# Substitutions in a minibinder against a bacterial cold shock domain protein

The binder covered a face of the target where β-strands displayed three phenylalanines and a histidine. One flanking loop carried a glutamate and an asparagine, and another a proline and a lysine. The target was a cold shock domain-containing protein from candidate phyla bacteria, and the sequence used may be only one domain of it.

Target sequence: MKGIIKKLSENGFGFITPDNGGKDVFFHANDVADEGFKSLQEGDAVMFQMGESPKGPKATDVKVAGAETSAEAEAAPSEESSEE

Starting binder, 94 residues: SRMMVERAVRRVERLIRKYADVPEMREYRDTFLMILRDVRRAMRRRDVRKLRNILEGAEEFVKYIEDLPALAEAVDALRRLIEVTRRAARRMAN

The two are predicted to dock like this:
């Protein structure tokens, strides 16, 4: 699932605005893959999975989307693929 | 002062424990604890810029959870922590 970083706190949390037009989704730094929280900036496109919380959906497994670093040809969901 | 900040931190910690069995607290406990840890660390380092960023984030967190009635006391305590820490940061900037 995709969204845009709306807000980041240096003390380890943030909010994503989902591309599907839902409410902003809270995430904690512990839910960012590969310790990538420090690499995030407000306005970044991210991919994430939906979890549940008392406020409704939350974001887990947050990763930078528009992976220009990985080339666009890797649009296959390798980060969330069934690497079992 | 540092004493007032530490007192406010300890009050938030007590409320985390008091409401430990509340689902809302279990969901957000780690975020509360990280804010407290970051405040203590930045106070120890006298890092005014870090404190300002921590407090900005803590205010956003308060706004996010303030409509959860089960957390009302903990939210009020976190607001107090933000207030006293902001005063301390201003004194460090002088």
């Amino acid at each position: 699932m995709k969204g845009i970083i709306k807000k980041l706190s240096e003390n380890g949390f943030g909010f994503i605005t989902p591309d599907n037009g839902g409410k902003d989704v809270f995430f904690h730094a512990n839910d960012v893959a590969d310790e990538g929280f420090k690499s995030l900036q407000e306005g970044d496109a991210v991919m994430f999975q939906m979890g549940e919380s008392p406020k409704g959906p939350k974001a887990t497994d947050v990763k930078v989307a528009g992976a220009e670093t990985s080339a666009e040809a890797e649009a296959a969901p390798s980060e969330e693929s069934s690497e079992e | 002062s540092r004493m007032m900040v530490e007192r406010a931190v300890r009050r938030v910690e007590r409320l985390i424990r008091k409401y430990a069995d509340v689902p809302e607290m279990r969901e957000y406990r780690d975020t509360f604890l990280m804010i407290l840890r970051d405040v203590r660390r930045a106070m120890r380092r006298r890092d005014v810029r870090k404190l300002r960023n921590i407090l900005e984030g803590a205010e956003e967190f308060v706004k996010y959870i303030e409509d959860l009635p089960a957390l009302a006391e903990a939210v009020d305590a976190l607001r107090r922590l933000i207030e006293v820490t902001r005063r301390a940061a201003r004194r460090m900037a002088n």

The binder met this surface with helices 2 and 3 and the loop that followed them. All complexes were modeled, so the structures and binding outcomes here are predictions rather than measurements. Each mutant was compared with its parent, the best design up to that point, and its substitutions were carried forward only where stated.

1. With Asn53Ser, the binder was predicted to bind about as strongly as the starting design. Asn53, on helix 3, had rested against target Glu10 and hydrogen-bonded to it, whereas the shorter serine hardly reached it. That bond seemed to contribute little in this parent.

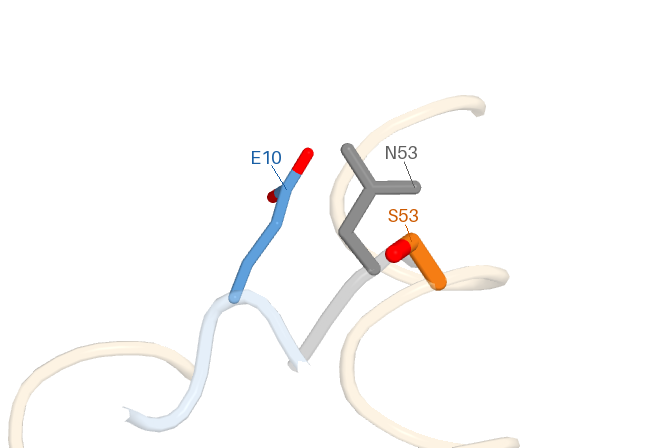
Asn53Ser beside target Glu10, with the old side chain in gray, the new one in orange and the target residue in blue. The close-ups each come from a single predicted structure, whose polar contacts are dashed; the text goes by what most predictions agree on, which may be fewer bonds.

2. The predicted consequence of Phe61Leu was preserved binding. Phe61, on helix 3, had lain against target Phe13 and Phe26, and leucine kept only Phe13. Elsewhere, binder Glu27 settled against target Lys58 and binder Leu68 against target Pro54. A smaller hydrophobic side chain appeared adequate, perhaps helped by these adjustments.

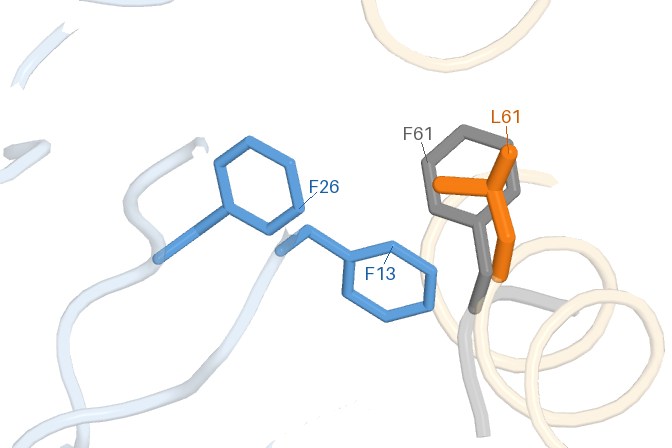
Phe61Leu with target Phe13 and Phe26.

3. When Asp30Ser/Phe61Pro was applied, predicted binding went down. Asp30, on helix 2, had only grazed target His28, while binder Phe61 had met target Phe13 and Phe26. The mutant could not be placed reliably on the target. Proline interrupts helical hydrogen bonding and may have distorted helix 3, but neither substitution was tested alone.

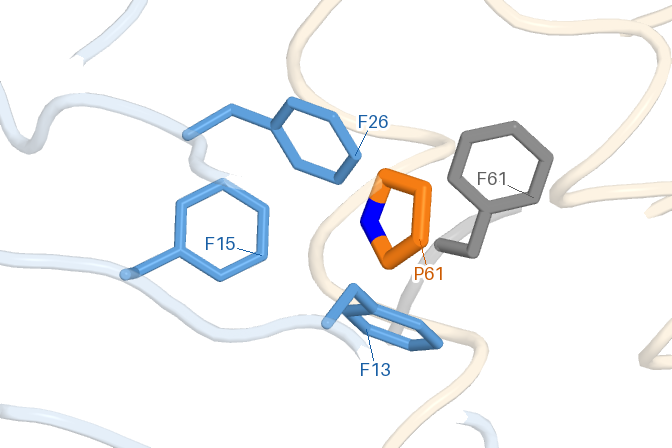
Phe61Pro with target Phe13, Phe15 and Phe26.

4. Following Asn53Lys, the modeled complex was about as stable as before. Lysine stayed against target Glu10 and replaced the hydrogen bond with a salt bridge. Binder Glu27 and Asp30 also gained packing with target Lys58 and His28, respectively. Exposed salt bridges often barely repay the cost of displacing water, which may have been the case here.

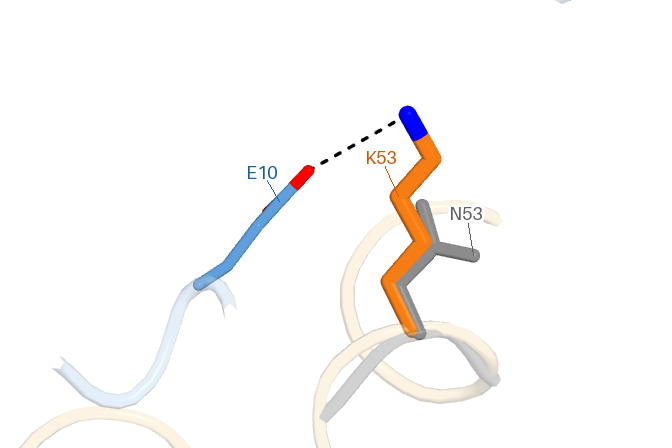
Asn53Lys beside target Glu10, with the parent overlaid on the mutant's pose.

5. The Glu27Lys/Tyr64Met mutant was predicted to engage the target less strongly than the parent did, and its position was uncertain. Glu27, on helix 2, had touched target Ser53 and Pro54 and formed a salt bridge with Lys58. Tyr64, on helix 3, had nestled against target Phe15, Phe26 and Lys55, with a backbone hydrogen bond to that lysine. Charge reversal, loss of the ring or both could have been responsible.

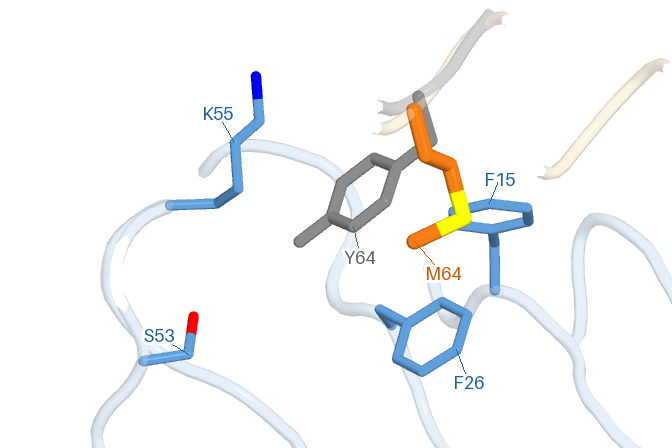
Tyr64Met overlaid on the parent's pose, with target Phe15, Phe26, Ser53 and Lys55.

6. Per the model, binding moved upward after Asp38Gln. Asp38, on helix 2, had only brushed target Glu10 and Asn11, whereas glutamine hydrogen-bonded to the Glu10 backbone. An amide can donate a hydrogen bond where a carboxylate cannot, and removing a negative charge near the glutamate may also have helped. This mutant became the parent.

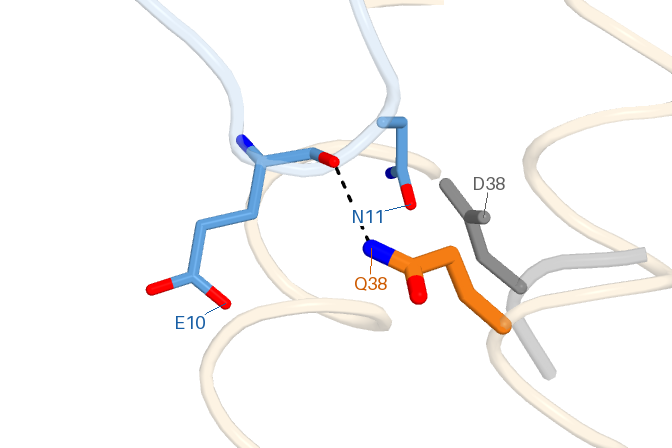
Asp38Gln with target Glu10 and Asn11.

7. With Glu27Trp, the binder was expected to bind far less strongly. Glu27 had fitted against target Ser53, Pro54 and Lys58 and paired with the lysine's charge. No dependable arrangement emerged for the mutant. Tryptophan could not supply the salt bridge and was probably too bulky for the site.

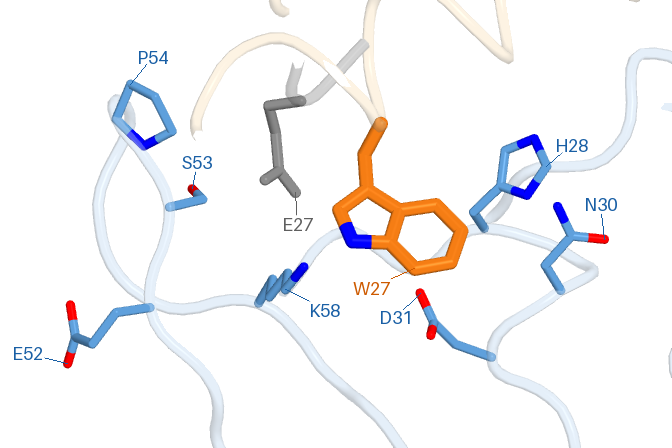
Glu27Trp overlaid on the parent's pose, among target residues including His28, Ser53, Pro54 and Lys58.

8. The computed consequence of Asn53Asp was essentially unchanged binding. The hydrogen bond to target Glu10 gave way to a close approach of like charges. Tolerance even of this suggested that binder position 53 was exposed enough for water to screen the repulsion.

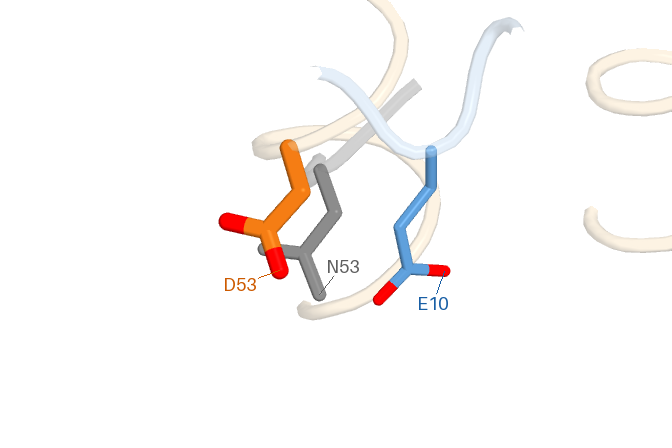
Asn53Asp beside target Glu10.

9. When Asp30Ser/Leu68Trp was applied, predicted binding fell sharply. In the parent, Asp30 had hydrogen-bonded to target Asn30, and Leu68, in the loop after helix 3, had leaned on target Lys55. The mutant's placement was too uncertain to assign contacts. Tryptophan may have crowded the target loop, although its effect could not be separated from that of the serine.

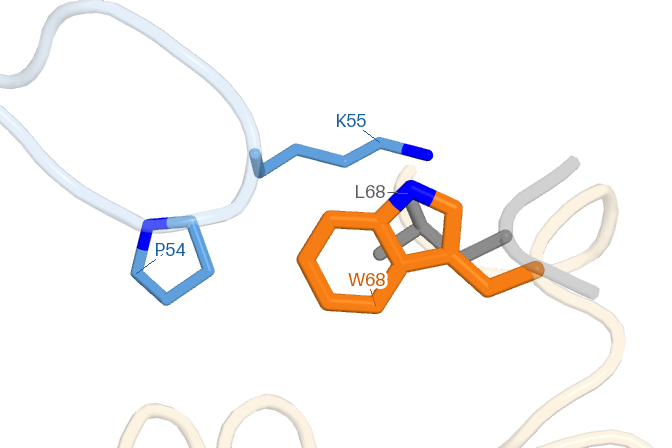
Leu68Trp with target Pro54 and Lys55.

10. Following Tyr28Phe, the modeled complex was more stable. In this parent Tyr28, on helix 2, had contacted target Phe26, while phenylalanine also reached target His28 and Lys55. Binder Glu27 gained a hydrogen bond to target His28, though binder Phe61 lost contact with target Phe26. Without a hydroxyl to accommodate, the ring probably sat more comfortably on the aromatic face. The substitution was carried forward.

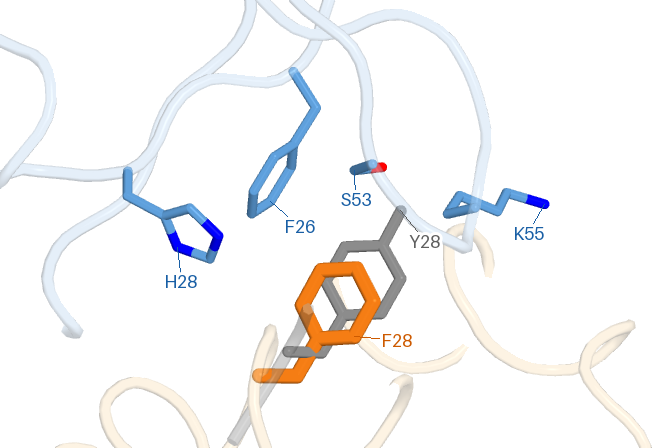
Tyr28Phe with target Phe26, His28, Ser53 and Lys55.

11. The Asp67Ser mutant was predicted to engage the target less strongly than the parent did. Asp67, in the binder's loop, had formed a salt bridge with target Lys55, which serine scarcely touched. The backbone hydrogen bond between binder Tyr64 and that lysine also disappeared, suggesting that the charge pair had helped hold the neighboring contacts in register.

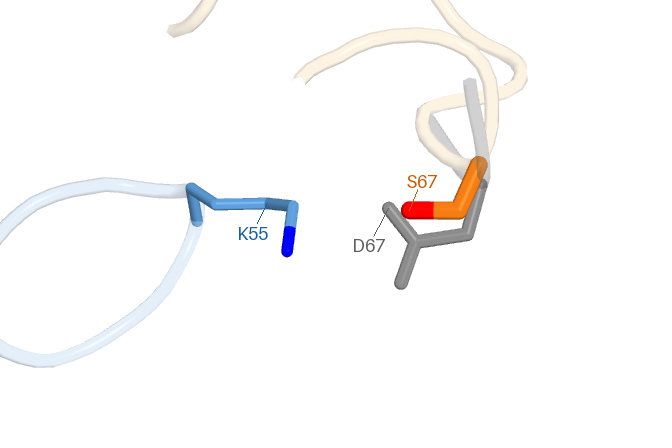
Asp67Ser beside target Lys55.

12. Per the model, binding rose after Thr31Val. Both residues lay against target Phe13 from helix 2, so the contacts alone did not explain the gain. Valine has nearly the shape of threonine, with a methyl in place of the hydroxyl, and plausibly suited the nonpolar ring better. This mutant became the parent.

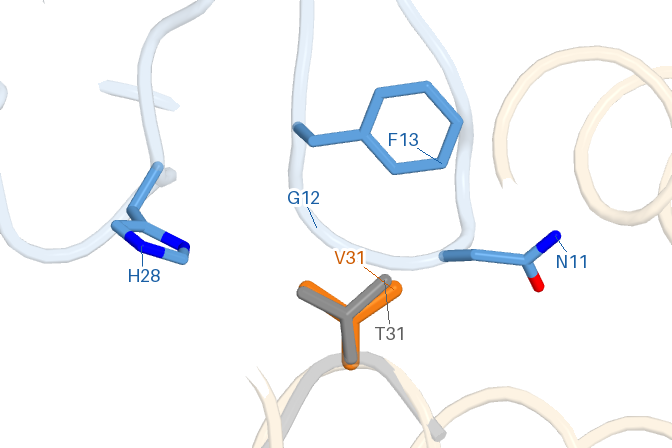
Thr31Val with target Asn11, Gly12, Phe13 and His28.

13. With Gly57Leu, the binder was predicted to bind much more weakly. Gly57, on helix 3, had made only glancing contact with target Ser9, Asn11 and Phe13, and the mutant had no well-defined position on the target. The helix probably passed too close to the surface to leave room for leucine.

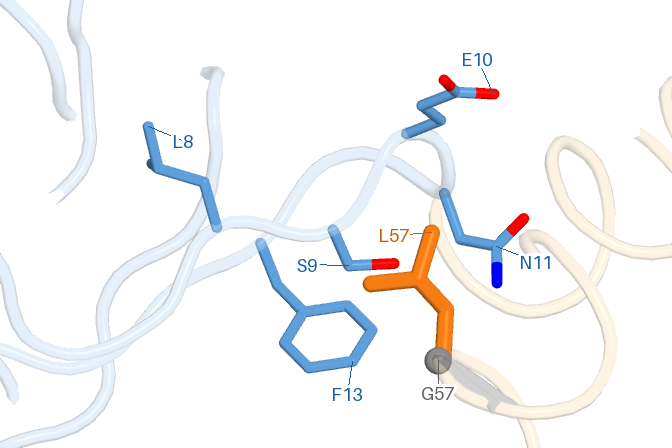
Gly57Leu overlaid on the parent's pose, with target Leu8, Ser9, Glu10, Asn11 and Phe13.

14. The predicted consequence of Lys50His/Tyr64Trp was greatly weakened binding. On helix 3, the packing and salt bridge between Lys50 and target Glu10 were reduced to a hydrogen bond from histidine. Tryptophan retained tyrosine's contacts with target Phe15, Phe26 and Lys55, including the backbone hydrogen bond. The lost charge pair was the more visible change, but a poor fit of the larger ring could not be excluded.

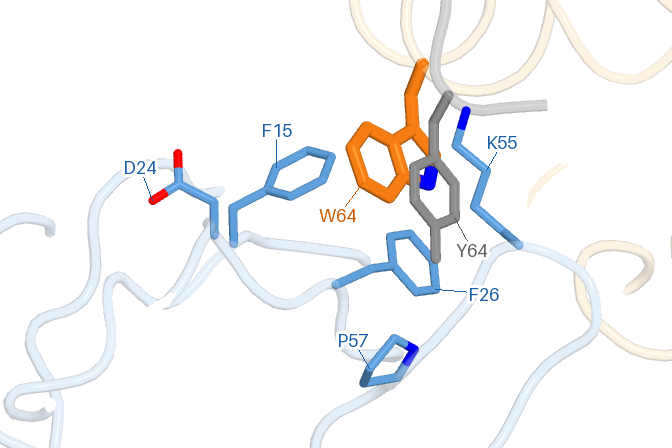
Tyr64Trp with target Phe15, Asp24, Phe26, Lys55 and Pro57.

15. When Asp30Glu was applied, predicted binding stayed roughly flat. Aspartate had hydrogen-bonded to target Asn30, while the longer glutamate only skimmed it. That bond appeared dispensable, at least when the negative charge remained.

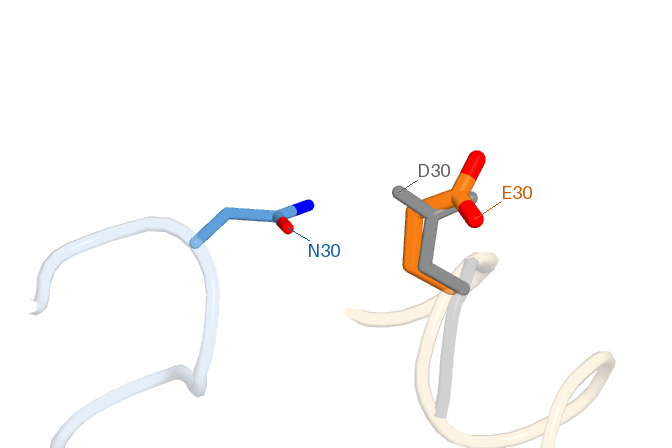
Asp30Glu beside target Asn30.

16. Following Met34Phe, the modeled complex was far less stable. Met34, on helix 2, had rested on target Asn11. Phenylalanine kept that contact and added target Gly12, but binder Phe28 parted from target His28. The rigid ring may have propped the helix away from the surface where flexible methionine had conformed to it.

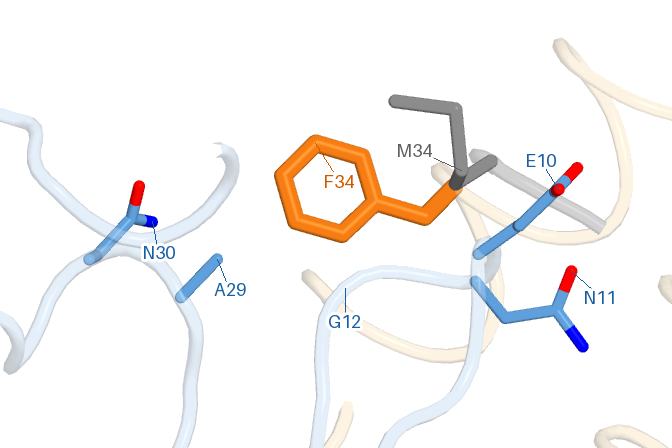
Met34Phe with target Glu10, Asn11, Gly12, Ala29 and Asn30.

17. The Tyr64Asp mutant was predicted to engage the target far less strongly than the parent did. Tyrosine had spanned target Phe15, Phe26 and Lys55, and with aspartate the complex could not be modeled with confidence. A short, charged side chain was presumably a poor cover for the phenylalanine rings.

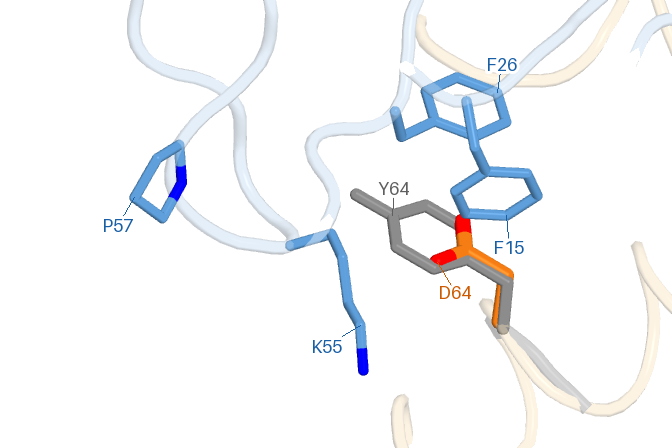
Tyr64Asp overlaid on the parent's pose, with target Phe15, Phe26, Lys55 and Pro57.

18. Per the model, binding moved sharply upward after Gln38Asn/Asn53Ser. Asn38 kept the hydrogen bond to the backbone of target Glu10 and added one to target Asn11. Binder Ser53 hydrogen-bonded to Glu10, which Asn53 had hardly reached in this parent, and binder Ile54 closed against the same glutamate. The shorter side chains may have let both helices fit the target loop more snugly. Asn53Ser had been neutral in mutant 1, but on a different parent, so neither substitution could be credited alone. Both were carried forward.

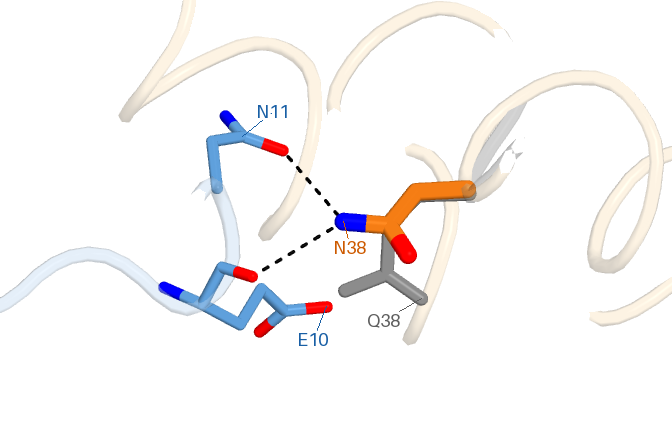
Gln38Asn with target Glu10 and Asn11.

19. With Tyr64Asp made on the new parent, the binder was predicted to bind far less strongly. Aspartate touched target Phe26 and Lys55 and formed a salt bridge with the lysine, but lost Phe15 and the backbone hydrogen bond. Binder Asp67 also lost its own bridge to Lys55. New packing of binder Lys50 against target Glu10 and a salt bridge from binder Glu56 to target Lys7 did not compensate. Charge pairs apparently could not replace the aromatic contact.

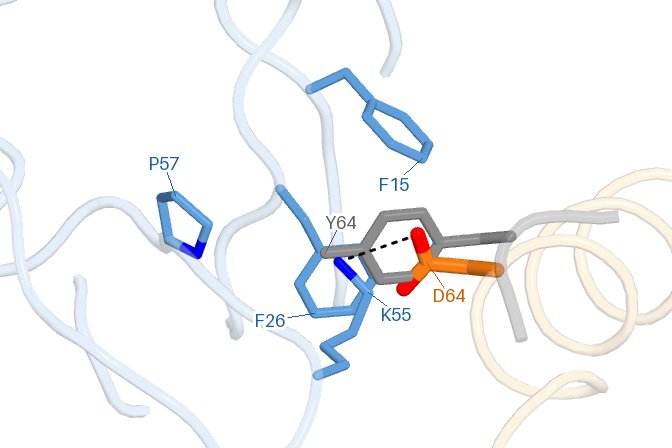
Tyr64Asp with target Phe15, Phe26, Lys55 and Pro57.

The best design overall was mutant 18, which differed from the start by Tyr28Phe/Thr31Val/Asp38Asn/Asn53Ser. Its predicted binding was far stronger than that of the starting design, and its interface was modeled with confidence.

Final binder: SRMMVERAVRRVERLIRKYADVPEMREFRDVFLMILRNVRRAMRRRDVRKLRSILEGAEEFVKYIEDLPALAEAVDALRRLIEVTRRAARRMAN

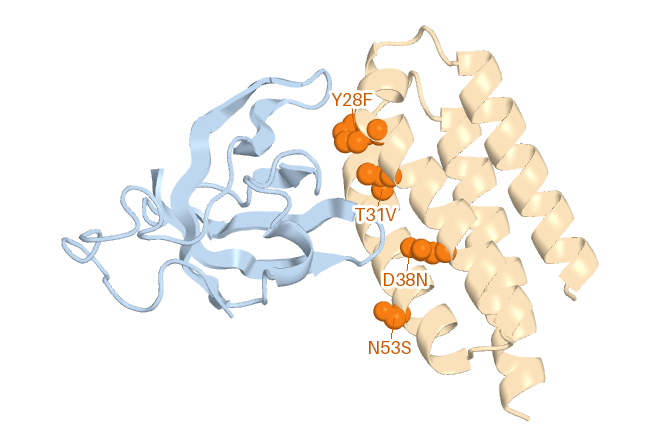
The whole final complex, with the target in pale blue, the binder in pale orange and the side chains that differ from the start as orange spheres.

The predictions favored a largely nonpolar cover for the target's aromatic face. Binder Phe28 lay on target Phe26 and His28, binder Val31 on target Phe13, and binder Tyr64 across target Phe15 and Phe26. Positions 28 and 31 did better without a hydroxyl, and position 61 accepted either phenylalanine or leucine against target Phe13.

Around this center, they favored complementary charges and short polar side chains. Binder Asp67 paired with target Lys55, Glu27 with target Lys58, Lys50 with target Glu10, and Glu60 with target Lys7. The evidence was cleanest for Asp67, while Lys50 was changed only in a pair and Glu60 was never varied. The target's Glu10–Asn11 loop was best served by a neutral amide at binder position 38, with asparagine there and serine at 53 the best combination tried. Position 53 otherwise tolerated either charge, and position 30 accepted either acid.

The predictions disfavored aspartate in place of Tyr64, serine in place of Asp67, and the added bulk of tryptophan at 27, phenylalanine at 34 or leucine at 57, where glutamate, flexible methionine and glycine did far better. Proline at 61 and tryptophan at 68 were also suspect, though each was seen only alongside another substitution.